# Nanobody replacements against a plant MPN domain-containing protein

The target is an MPN domain-containing protein from Magnoliopsida.

Target sequence: MRQNPRSEKGDSGRKRSRDSDSIPIPVFIPIRNFNSTERVKDPPATKEEMVVGSEELRYEISQNAYIKLVLHAIKHNTSAVNGVLVGRTSPNNDAVVEISDSVPLFHSHLGLLPPLEIALIMIEEHYGAQGLGIVGYFHANERRDDANLGIVAKNIGDHISRYFPQAALLLLDDKRLESLAKSKDGSPVLQLYTRDASKIWRAAGSDGGSRLITKEPAANTVLSDYILSEKWQDVVDFDDHLDDITKDWLNPKLFK

Starting nanobody, numbered sequentially along the chain: QVQLQESGGGLVQPGGSLRLSCAASGLTAKYYVTSWYRQAPGKERELVATTLSKSDLTQYADSVKGRFTISRDNAKNTVSLQMNSLKPEDTAVYYCNLIALYSGELGKYWGQGTQVTVSS

Predicted structure:
């Protein structure tokens, strides 16, 4: 579905902005204190439970969070898009991160940090009241033959990891998306990346699906139905909200 | 209601400097983003520089990096753009934009623009 249009404008802005003004100032309230559970840190029994570090974590994404991210990319198939993953570490299993919702963010100027920080503040305020926080980041490249995670996604992922060390980066897998109708594997069409002890983002597993699953087993069937009915036209992202504040970035009507 | 007043535009020779200012009145939001955009004749409006309130976070378009500096005076609710080593390609109308966060809602405001002309 994604095309290979003009790539030059989207990429150049990201690189320069990061290098020249990289003072990482905490710009949103860290609501994670409420939970965290991270404090659980470490894990009571270090040896065995250290095995449950980022390389052993499992990520469960809700059907609606998953579909929203993919539809966002389909809506803007000539540009890169990004989004934020919302959730928490499972209260029943420290080795599982639950991704309960997602927020489509930008389809232009993805590397601009000031608008991103406003969006993160709004997201933390909204979801913090529900005991949820930012647990990761989603990216879809402008070109469908570009399977690289890219420096913008890594920088944002590093930022999120300061507040949620188990953060996930999800990259849209255009090849899996194109073969969605033929796939019998219920795996999401996303490549999972996790951050290792050396602070490097690495692709998880050969299929990614063993560490990332959808909570609902028929999620790809529902996604296909939404694509065929062109529901992607209804997705509102944060760029849309910045242009017209009456557009609801929570997409409350997308999943009737 | 927030109102933005730009000043500082004008005519300058290549290699010269100008300082634009954007004064915001009625601004009560704690968090806001102030940006400078520019639009040359026949071209789309493009971002030049942006900054976040309450932080040192700033970013610039590649075409102006190293030549332009955005700065903020919180006491006066004023954001400035220092433009050095100006080139004819910098000729445009420059607009101040402000996006403010109020209790979970955004307000978006534009100034009227100030002309910058770089010509020998």
């Amino acid at each position: 579905m994604r095309q290979n249009p003009r790539s030059e404008k989207g990429d150049s802005g990201r690189k320069r902005s990061r290098d020249s003004d990289s003072i990482p100032i905490p710009v949103f309230i860290p609501i994670r204190n409420f939970n965290s559970t991270e404090r659980v840190k470490d894990p009571p029994a270090t040896k065995e439970e250290m095995v449950v570090g980022s390389e052993e974590l499992r990520y469960e994404i809700s059907q609606n969070a998953y579909i929203k991210l993919v539809l966002h990319a389909i809506k803007h198939n000539t540009s890169a898009v990004n989004g934020v993953l919302v959730g928490r570490t499972s209260p029943n299993n420290d080795a599982v991160v639950e991704i309960s919702d997602s927020v489509p963010l930008f389809h232009s100027h993805l590397g601009l940090l000031p608008p991103l920080e406003i969006a993160l503040i709004m997201i933390e305020e909204h979801y913090g009241a529900q005991g949820l926080g930012i647990v990761g980041y989603f990216h879809a490249n402008e070109r469908r033959d570009d399977a690289n995670l890219g420096i913008v996604a890594k920088n944002i992922g590093d930022h999120i990891s300061r507040y949620f060390p188990q953060a996930a980066l999800l990259l849209l897998d255009d090849k899996r998306l194109e073969s969605l109708a033929k796939s019998k594997d219920g795996s999401p069409v996303l490549q999972l990346y996790t951050r290792d002890a050396s602070k490097i983002w690495r692709a998880a597993g050969s299929d990614g699906g063993s560490r990332l699953i959808t909570k609902e087993p028929a999620a790809n069937t529902v996604l296909s139905d939404y694509i065929l009915s062109e529901k992607w036209q209804d997705v509102v992202d944060f760029d849309d909200h910045l242009d017209d504040i009456t557009k609801d970035w929570l997409n409350p009507k997308l999943f009737k | 209601q927030v109102q933005l007043q730009e000043s500082g535009g004008g005519l300058v020779q290549p290699g010269g400097s100008l300082r634009l200012s954007c004064a915001a009145s009625g601004l009560t939001a704690k968090y806001y983003v102030t940006s400078w955009y520019r639009q040359a004749p026949g071209k789309e409006r493009e971002l030049v520089a942006t900054t976040l309130s309450k932080s040192d976070l700033t970013q610039y378009a590649d075409s102006v990096k190293g030549r332009f500096t955005i700065s903020r005076d919180n006491a006066k609710n004023t954001v400035s753009l220092q433009m050095n080593s100006l080139k004819p390609e910098d000729t445009a109308v420059y607009y101040c934009n402000l996006i403010a966060l109020y209790s979970g809602e955004l307000g978006k405001y534009w100034g009227q623009g100030t002309q910058v002309t770089v010509s020998s």

All structures and binding outcomes here come from a model, and none is a measurement.

## 1. L106Y

The first variant carries L106Y in the binder's CDR3, and it is predicted to bind far worse than the starting design. The original leucine rests against target M122, F238 and H241, a largely nonpolar group of helical residues. With tyrosine, the model cannot place the binder reliably, so there are no new contacts to inspect. A rigid, hydroxyl-tipped ring may be too bulky for the space that leucine occupies. The starting design remains the running best.

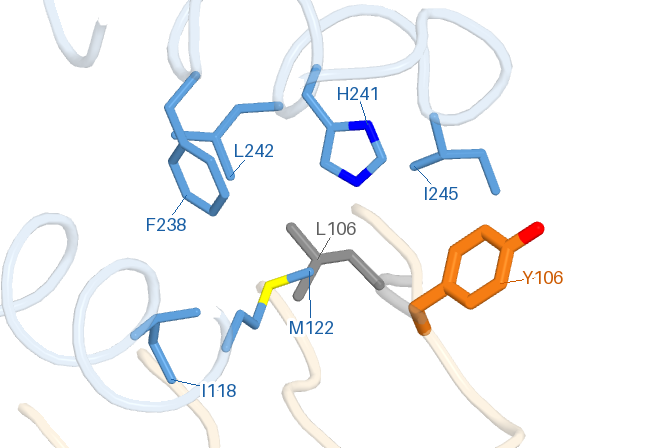
L106Y on the earlier design's pose near target M122, F238 and H241, with the old side chain in gray, the new one in orange and target residues in blue. Dashes in these pictures mark polar contacts in a single prediction; the description keeps to bonds found in a majority of the models.

## 2. Y31G and L52G

This variant combines Y31G in CDR1 with L52G in CDR2, and its predicted affinity is lower than that of the running best. Binder Y31 lies against target I121, while binder L52 covers target P114, E117 and I118. Glycine removes both side chains and makes the backbone more flexible, and no dependable pose emerges. Lost packing is a plausible cause, but the cost cannot be divided between the two replacements. Neither is kept.

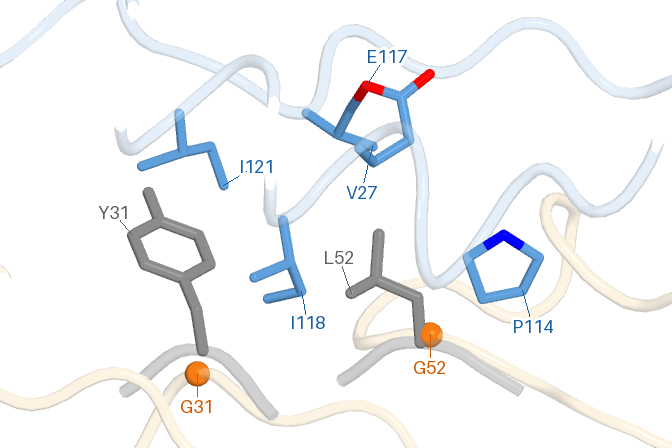
Y31G and L52G on the earlier design's pose, with target P114, E117, I118 and I121.

## 3. L52R

With L52R alone in CDR2, the predicted effect is negative. Because the leucine touches target E117, arginine might seem well placed to form a salt bridge. The model, however, settles on no trustworthy pose. The same spot includes nonpolar target P114 and I118, which may be poor neighbors for a long, charged side chain. The running best keeps its leucine.

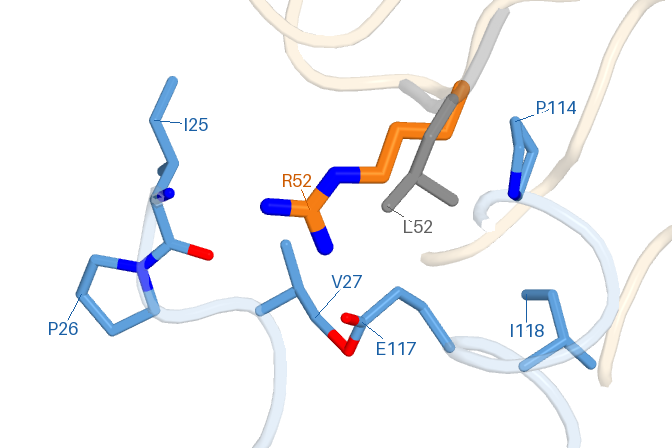
L52R on the earlier design's pose, near target P114, E117 and I118.

## 4. L52Q

Replacing the same leucine with glutamine, L52Q, leaves predicted affinity about the same. The pose shifts, and the glutamine forms a hydrogen bond to target E117 in place of leucine's packing on target P114, E117 and I118. Binder Y31 also picks up a contact with target I118. These gains seem to offset the lost packing, which suggests that a neutral polar side chain is acceptable here when it has a partner. The replacement is not carried forward.

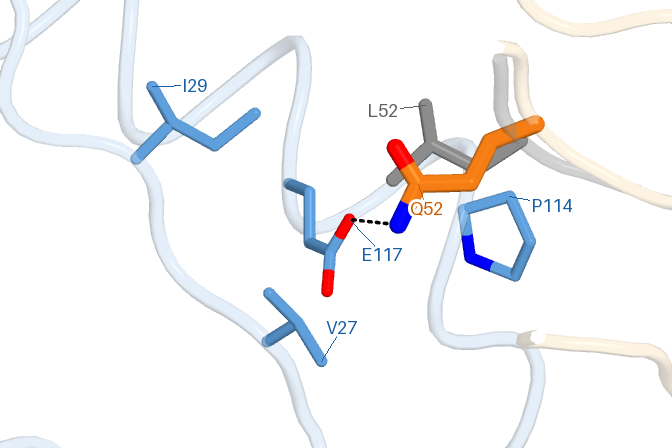
L52Q with target P114 and E117, the old binder laid onto the new pose.

## 5. L101A

The CDR3 replacement L101A is predicted to be harmless, though no improvement. Leucine sits against target I121 and M122, whereas alanine, in a shifted pose, only grazes target I118 and M122. Shortening a hydrophobic side chain at an interface often has a cost, and the contacts do not explain why none appears here. This leucine evidently contributes less than its location suggests. The running best is unchanged.

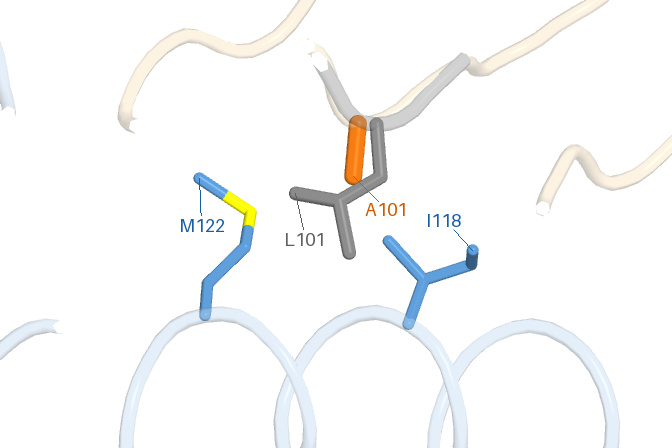
L101A with target I118 and M122, the old binder laid onto the new pose.

## 6. Y31F and L106N

Pairing Y31F in CDR1 with L106N in CDR3 gives a variant predicted to bind about as well as the running best. As the pose shifts, the ring at binder position 31 moves from target I121 to target F28. The asparagine at position 106 gives up leucine's packing and just brushes target M122, H241 and I245. Elsewhere, binder V33 gains a contact with target P115, and binder K108 trades its hydrogen bond to the backbone of target L242 for one between the two backbones.

The pair is tolerated, although a gain from one replacement could be masking a loss from the other. Neither is carried forward.

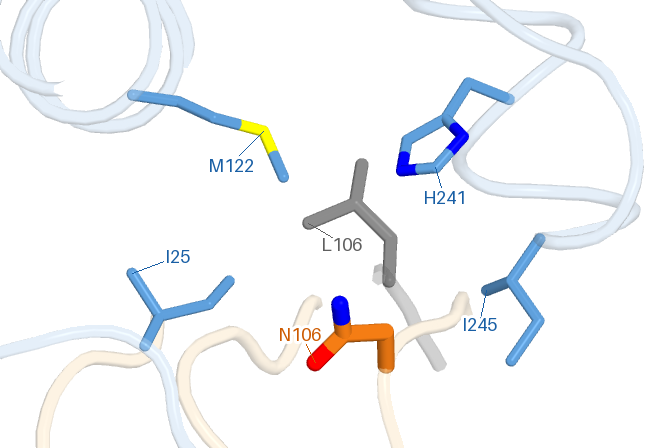
L106N with target M122, H241 and I245, the old binder laid onto the new pose.

## 7. T51P and L101F

Next come T51P in CDR2 and L101F in CDR3, and together their predicted effect is strongly negative. Binder T51 makes only a glancing contact with target P114, and binder L101 lies against target I121 and M122. The variant yields no reliable pose. Proline restricts the backbone and removes its amide hydrogen, so it could distort CDR2, while phenylalanine could crowd the target helix. Either or both may be responsible, and both are dropped.

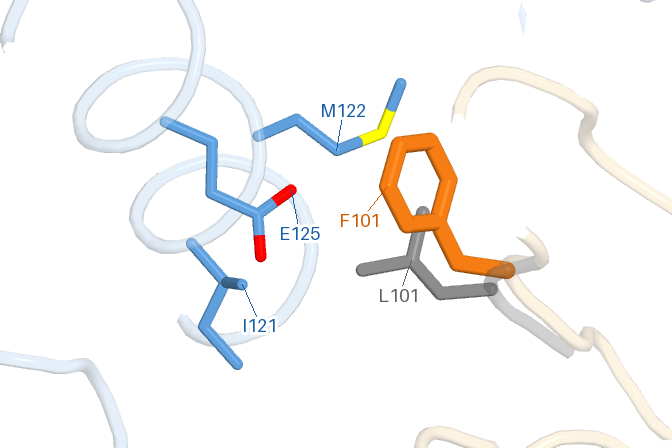
L101F on the earlier design's pose, beside target I121, M122 and E125.

## 8. L52W

The CDR2 replacement L52W is predicted to bind better than the running best. With a shift in pose, tryptophan keeps leucine's contacts with target P114, E117 and I118 and also reaches target I121. Its broad, flat ring suits a helix face that presents a proline and isoleucines.

Coverage of nonpolar surface by an uncharged side chain is the likely benefit. That reading fits the earlier variants: glutamine gives up packing but compensates with a hydrogen bond, and arginine offers size but brings a charge. This variant becomes the running best, and later variants carry W52.

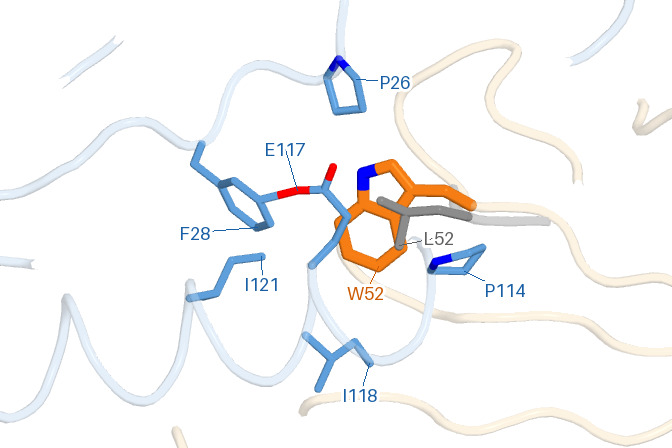
L52W with target P114, E117, I118 and I121, the old binder laid onto the new pose.

## 9. L106V

Introducing L106V into CDR3 makes no appreciable difference to predicted affinity. In the running best, binder L106 lies against target I118 and M122. The shorter valine instead meets target L242 as the pose shifts. Binder K108 also gains packing on target L242, while binder V33 loses its contact with target I118.

Valine is tolerated at position 106, as is asparagine alongside Y31F, whereas tyrosine is not. A limit on size therefore seems more likely than a need for particular contacts. The running best retains L106.

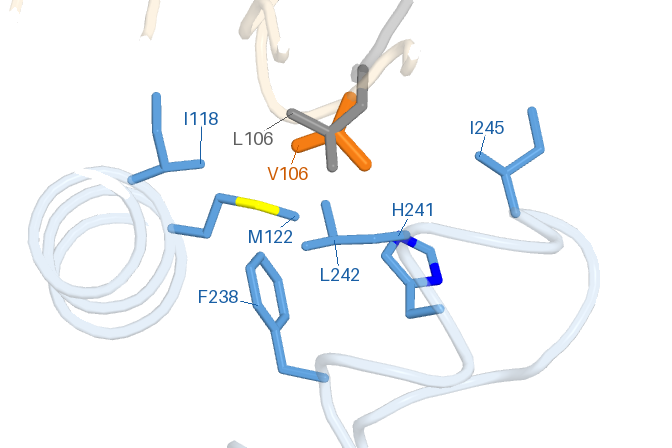
L106V with target I118, M122 and L242.

## 10. Y31D

For Y31D in CDR1, predicted affinity is far lower than that of the running best. Tyrosine's packing on target I121 disappears, and the binder adopts a different pose in which the aspartate hardly reaches target I118. Aspartate is short and negatively charged, so it is a poor substitute for a ring against an isoleucine. The acidic target residues E117 and E125 on the same helix may disfavor it further. The replacement is discarded.

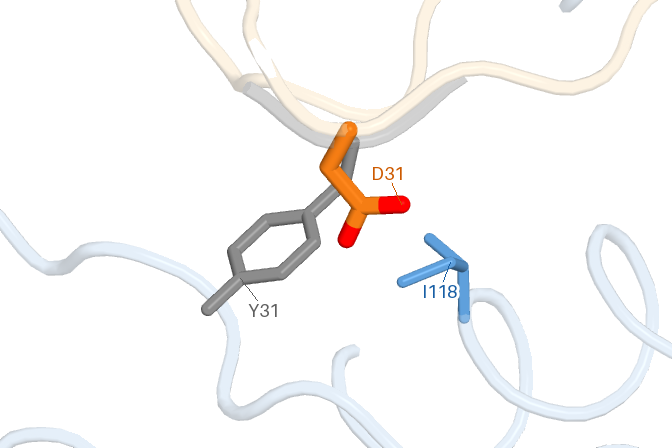
Y31D with target I118, the old binder laid onto the new pose.

## 11. Y31V

At the same position, Y31V is predicted to be very harmful. The tyrosine reaches target I121, but with valine the model finds no convincing arrangement of the complex. Since valine is nonpolar, hydrophobic character alone does not appear to be enough. Its short, branched side chain may lack the reach and flat surface of a ring. Y31 stays in the running best.

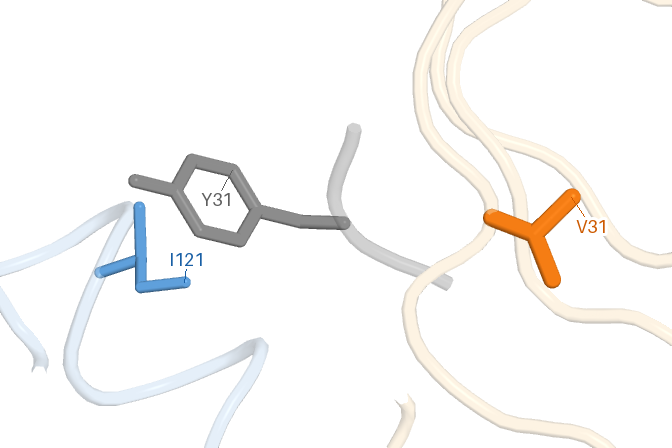
Y31V on the earlier design's pose, beside target I121.

## 12. Y31R

The variant with Y31R is predicted to bind worse than the running best. In a shifted pose, arginine preserves the packing on target I121 and adds a salt bridge to target E125. These contacts look favorable and do not account for the loss, although an exposed salt bridge often yields little once the cost of displacing water is paid.

Arginine's length may explain why it costs less than aspartate or valine. The only variant to change position 31 without a predicted loss is the one containing phenylalanine, which points to a preference for an aromatic ring. The tyrosine is retained.

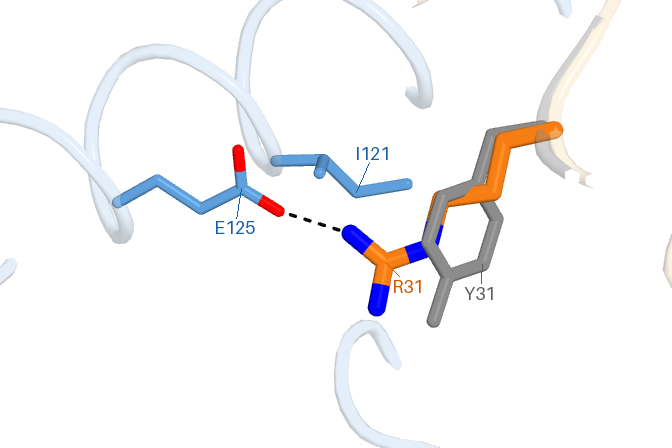
Y31R with target I121 and E125, the old binder laid onto the new pose.

## 13. I99Y

The CDR3 replacement I99Y has a large negative predicted effect. Isoleucine sits against target L242 in a simple pairing of aliphatic side chains. With tyrosine, no reliable pose is obtained. The longer ring may not fit, or it may disturb the base of the loop, but no contacts are available to distinguish these possibilities. The running best keeps I99.

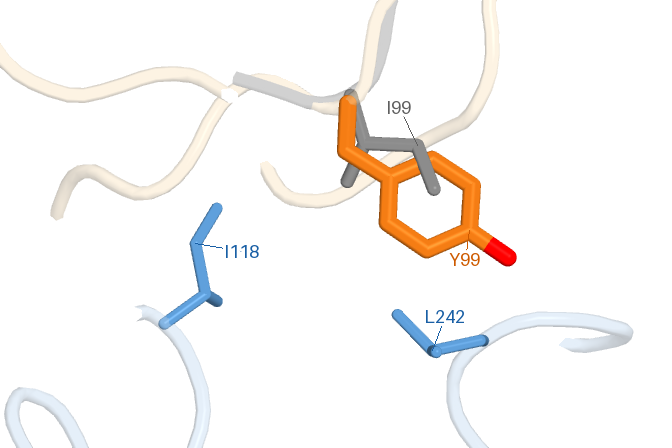
I99Y on the earlier design's pose, near target I118 and L242.

## 14. V33Y and S55N

Combining V33Y in CDR1 with S55N in CDR2 makes predicted affinity far higher than that of the running best. Tyrosine keeps valine's contacts with target P114 and I118 and adds target P115. Binder S55 only skims target I25, and the asparagine has no persistent contact with the target. The pose also shifts, bringing binder L106 against target H241 and letting binder K108 hydrogen-bond to the backbone of target D243.

Aromatic rings pack well against prolines, so Y33 is a plausible source of the gain. Neither replacement is tested alone, however, and N55 could act through the shape of its loop. Both enter the new running best.

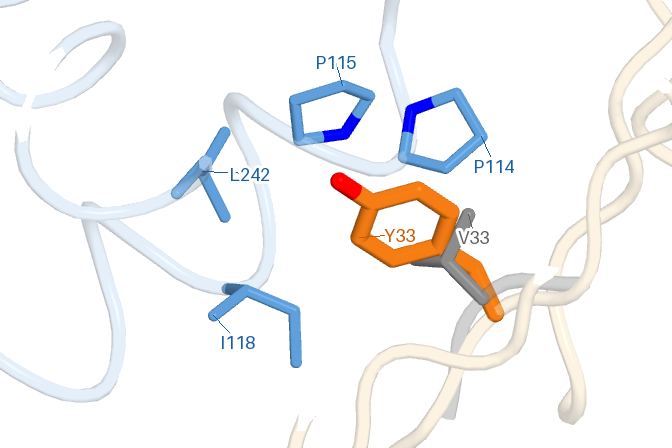
V33Y with target P114, P115 and I118, the old binder laid onto the new pose.

## 15. K30N and L57R

With K30N in CDR1 and L57R in CDR2, the variant is predicted to bind far worse than the running best. Neither lysine nor asparagine at binder position 30 makes a lasting contact with the target. Binder L57 covers target L113 and P114, but in the shifted pose the arginine lies against target V27 instead. Binder W52 gains a hydrogen bond to target E117, and binder L101 gains packing on target I118.

Losing the leucine's nonpolar contacts may outweigh these additions, though an effect of K30N cannot be excluded. Neither replacement is kept.

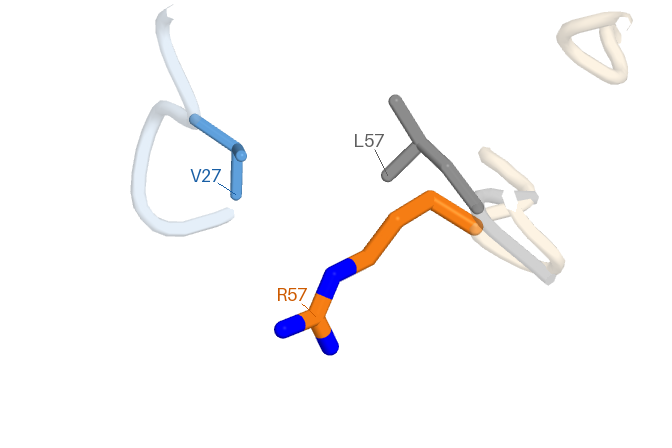
L57R with target V27, the old binder laid onto the new pose.

## The resulting design

The overall best is the design from variant 14, carrying V33Y, L52W and S55N. It is predicted to bind far better than the starting nanobody, and the model is confident in its interface.

Final sequence: QVQLQESGGGLVQPGGSLRLSCAASGLTAKYYYTSWYRQAPGKERELVATTWSKNDLTQYADSVKGRFTISRDNAKNTVSLQMNSLKPEDTAVYYCNLIALYSGELGKYWGQGTQVTVSS

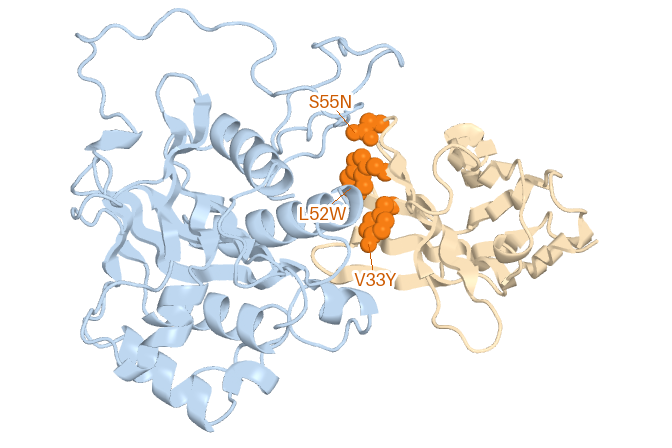
The whole final complex, with the target in pale blue, the binder in pale orange and the side chains that differ from the start as orange spheres.

## What this target wants from a binder

The predictions favor broad, uncharged side chains over the helical surface formed by target P114, P115, E117, I118 and I121. Binder W52 and Y33 cover this surface, with T50 also against target P114 and Y31 against target I121. Tryptophan at position 52 is a predicted gain on its own, whereas the evidence for Y33 is shared with N55. Position 31 appears to need a ring.

At the adjoining target loop, the favored design has nonpolar binder L47 on target L112 and binder L57 on target L113 and P114. Binder Q59 hydrogen-bonds to the backbone of target G111 and L113, and binder K108 to that of target L242 and D243. L47, T50, Q59 and K108 are never varied, so their importance is inferred from contacts alone.

In CDR3, the predictions favor modest aliphatic side chains: binder I99 against target L242, L101 against target I121 and M122, and L106 against target I118, M122 and H241. Positions 101 and 106 tolerate smaller residues. The predictions argue against tyrosine at 99 or 106, aspartate or valine at 31, and arginine at 31 or 52, despite the target's nearby glutamates. The pairs Y31G with L52G, T51P with L101F, and K30N with L57R are also disfavored, although the individual contributions remain unresolved.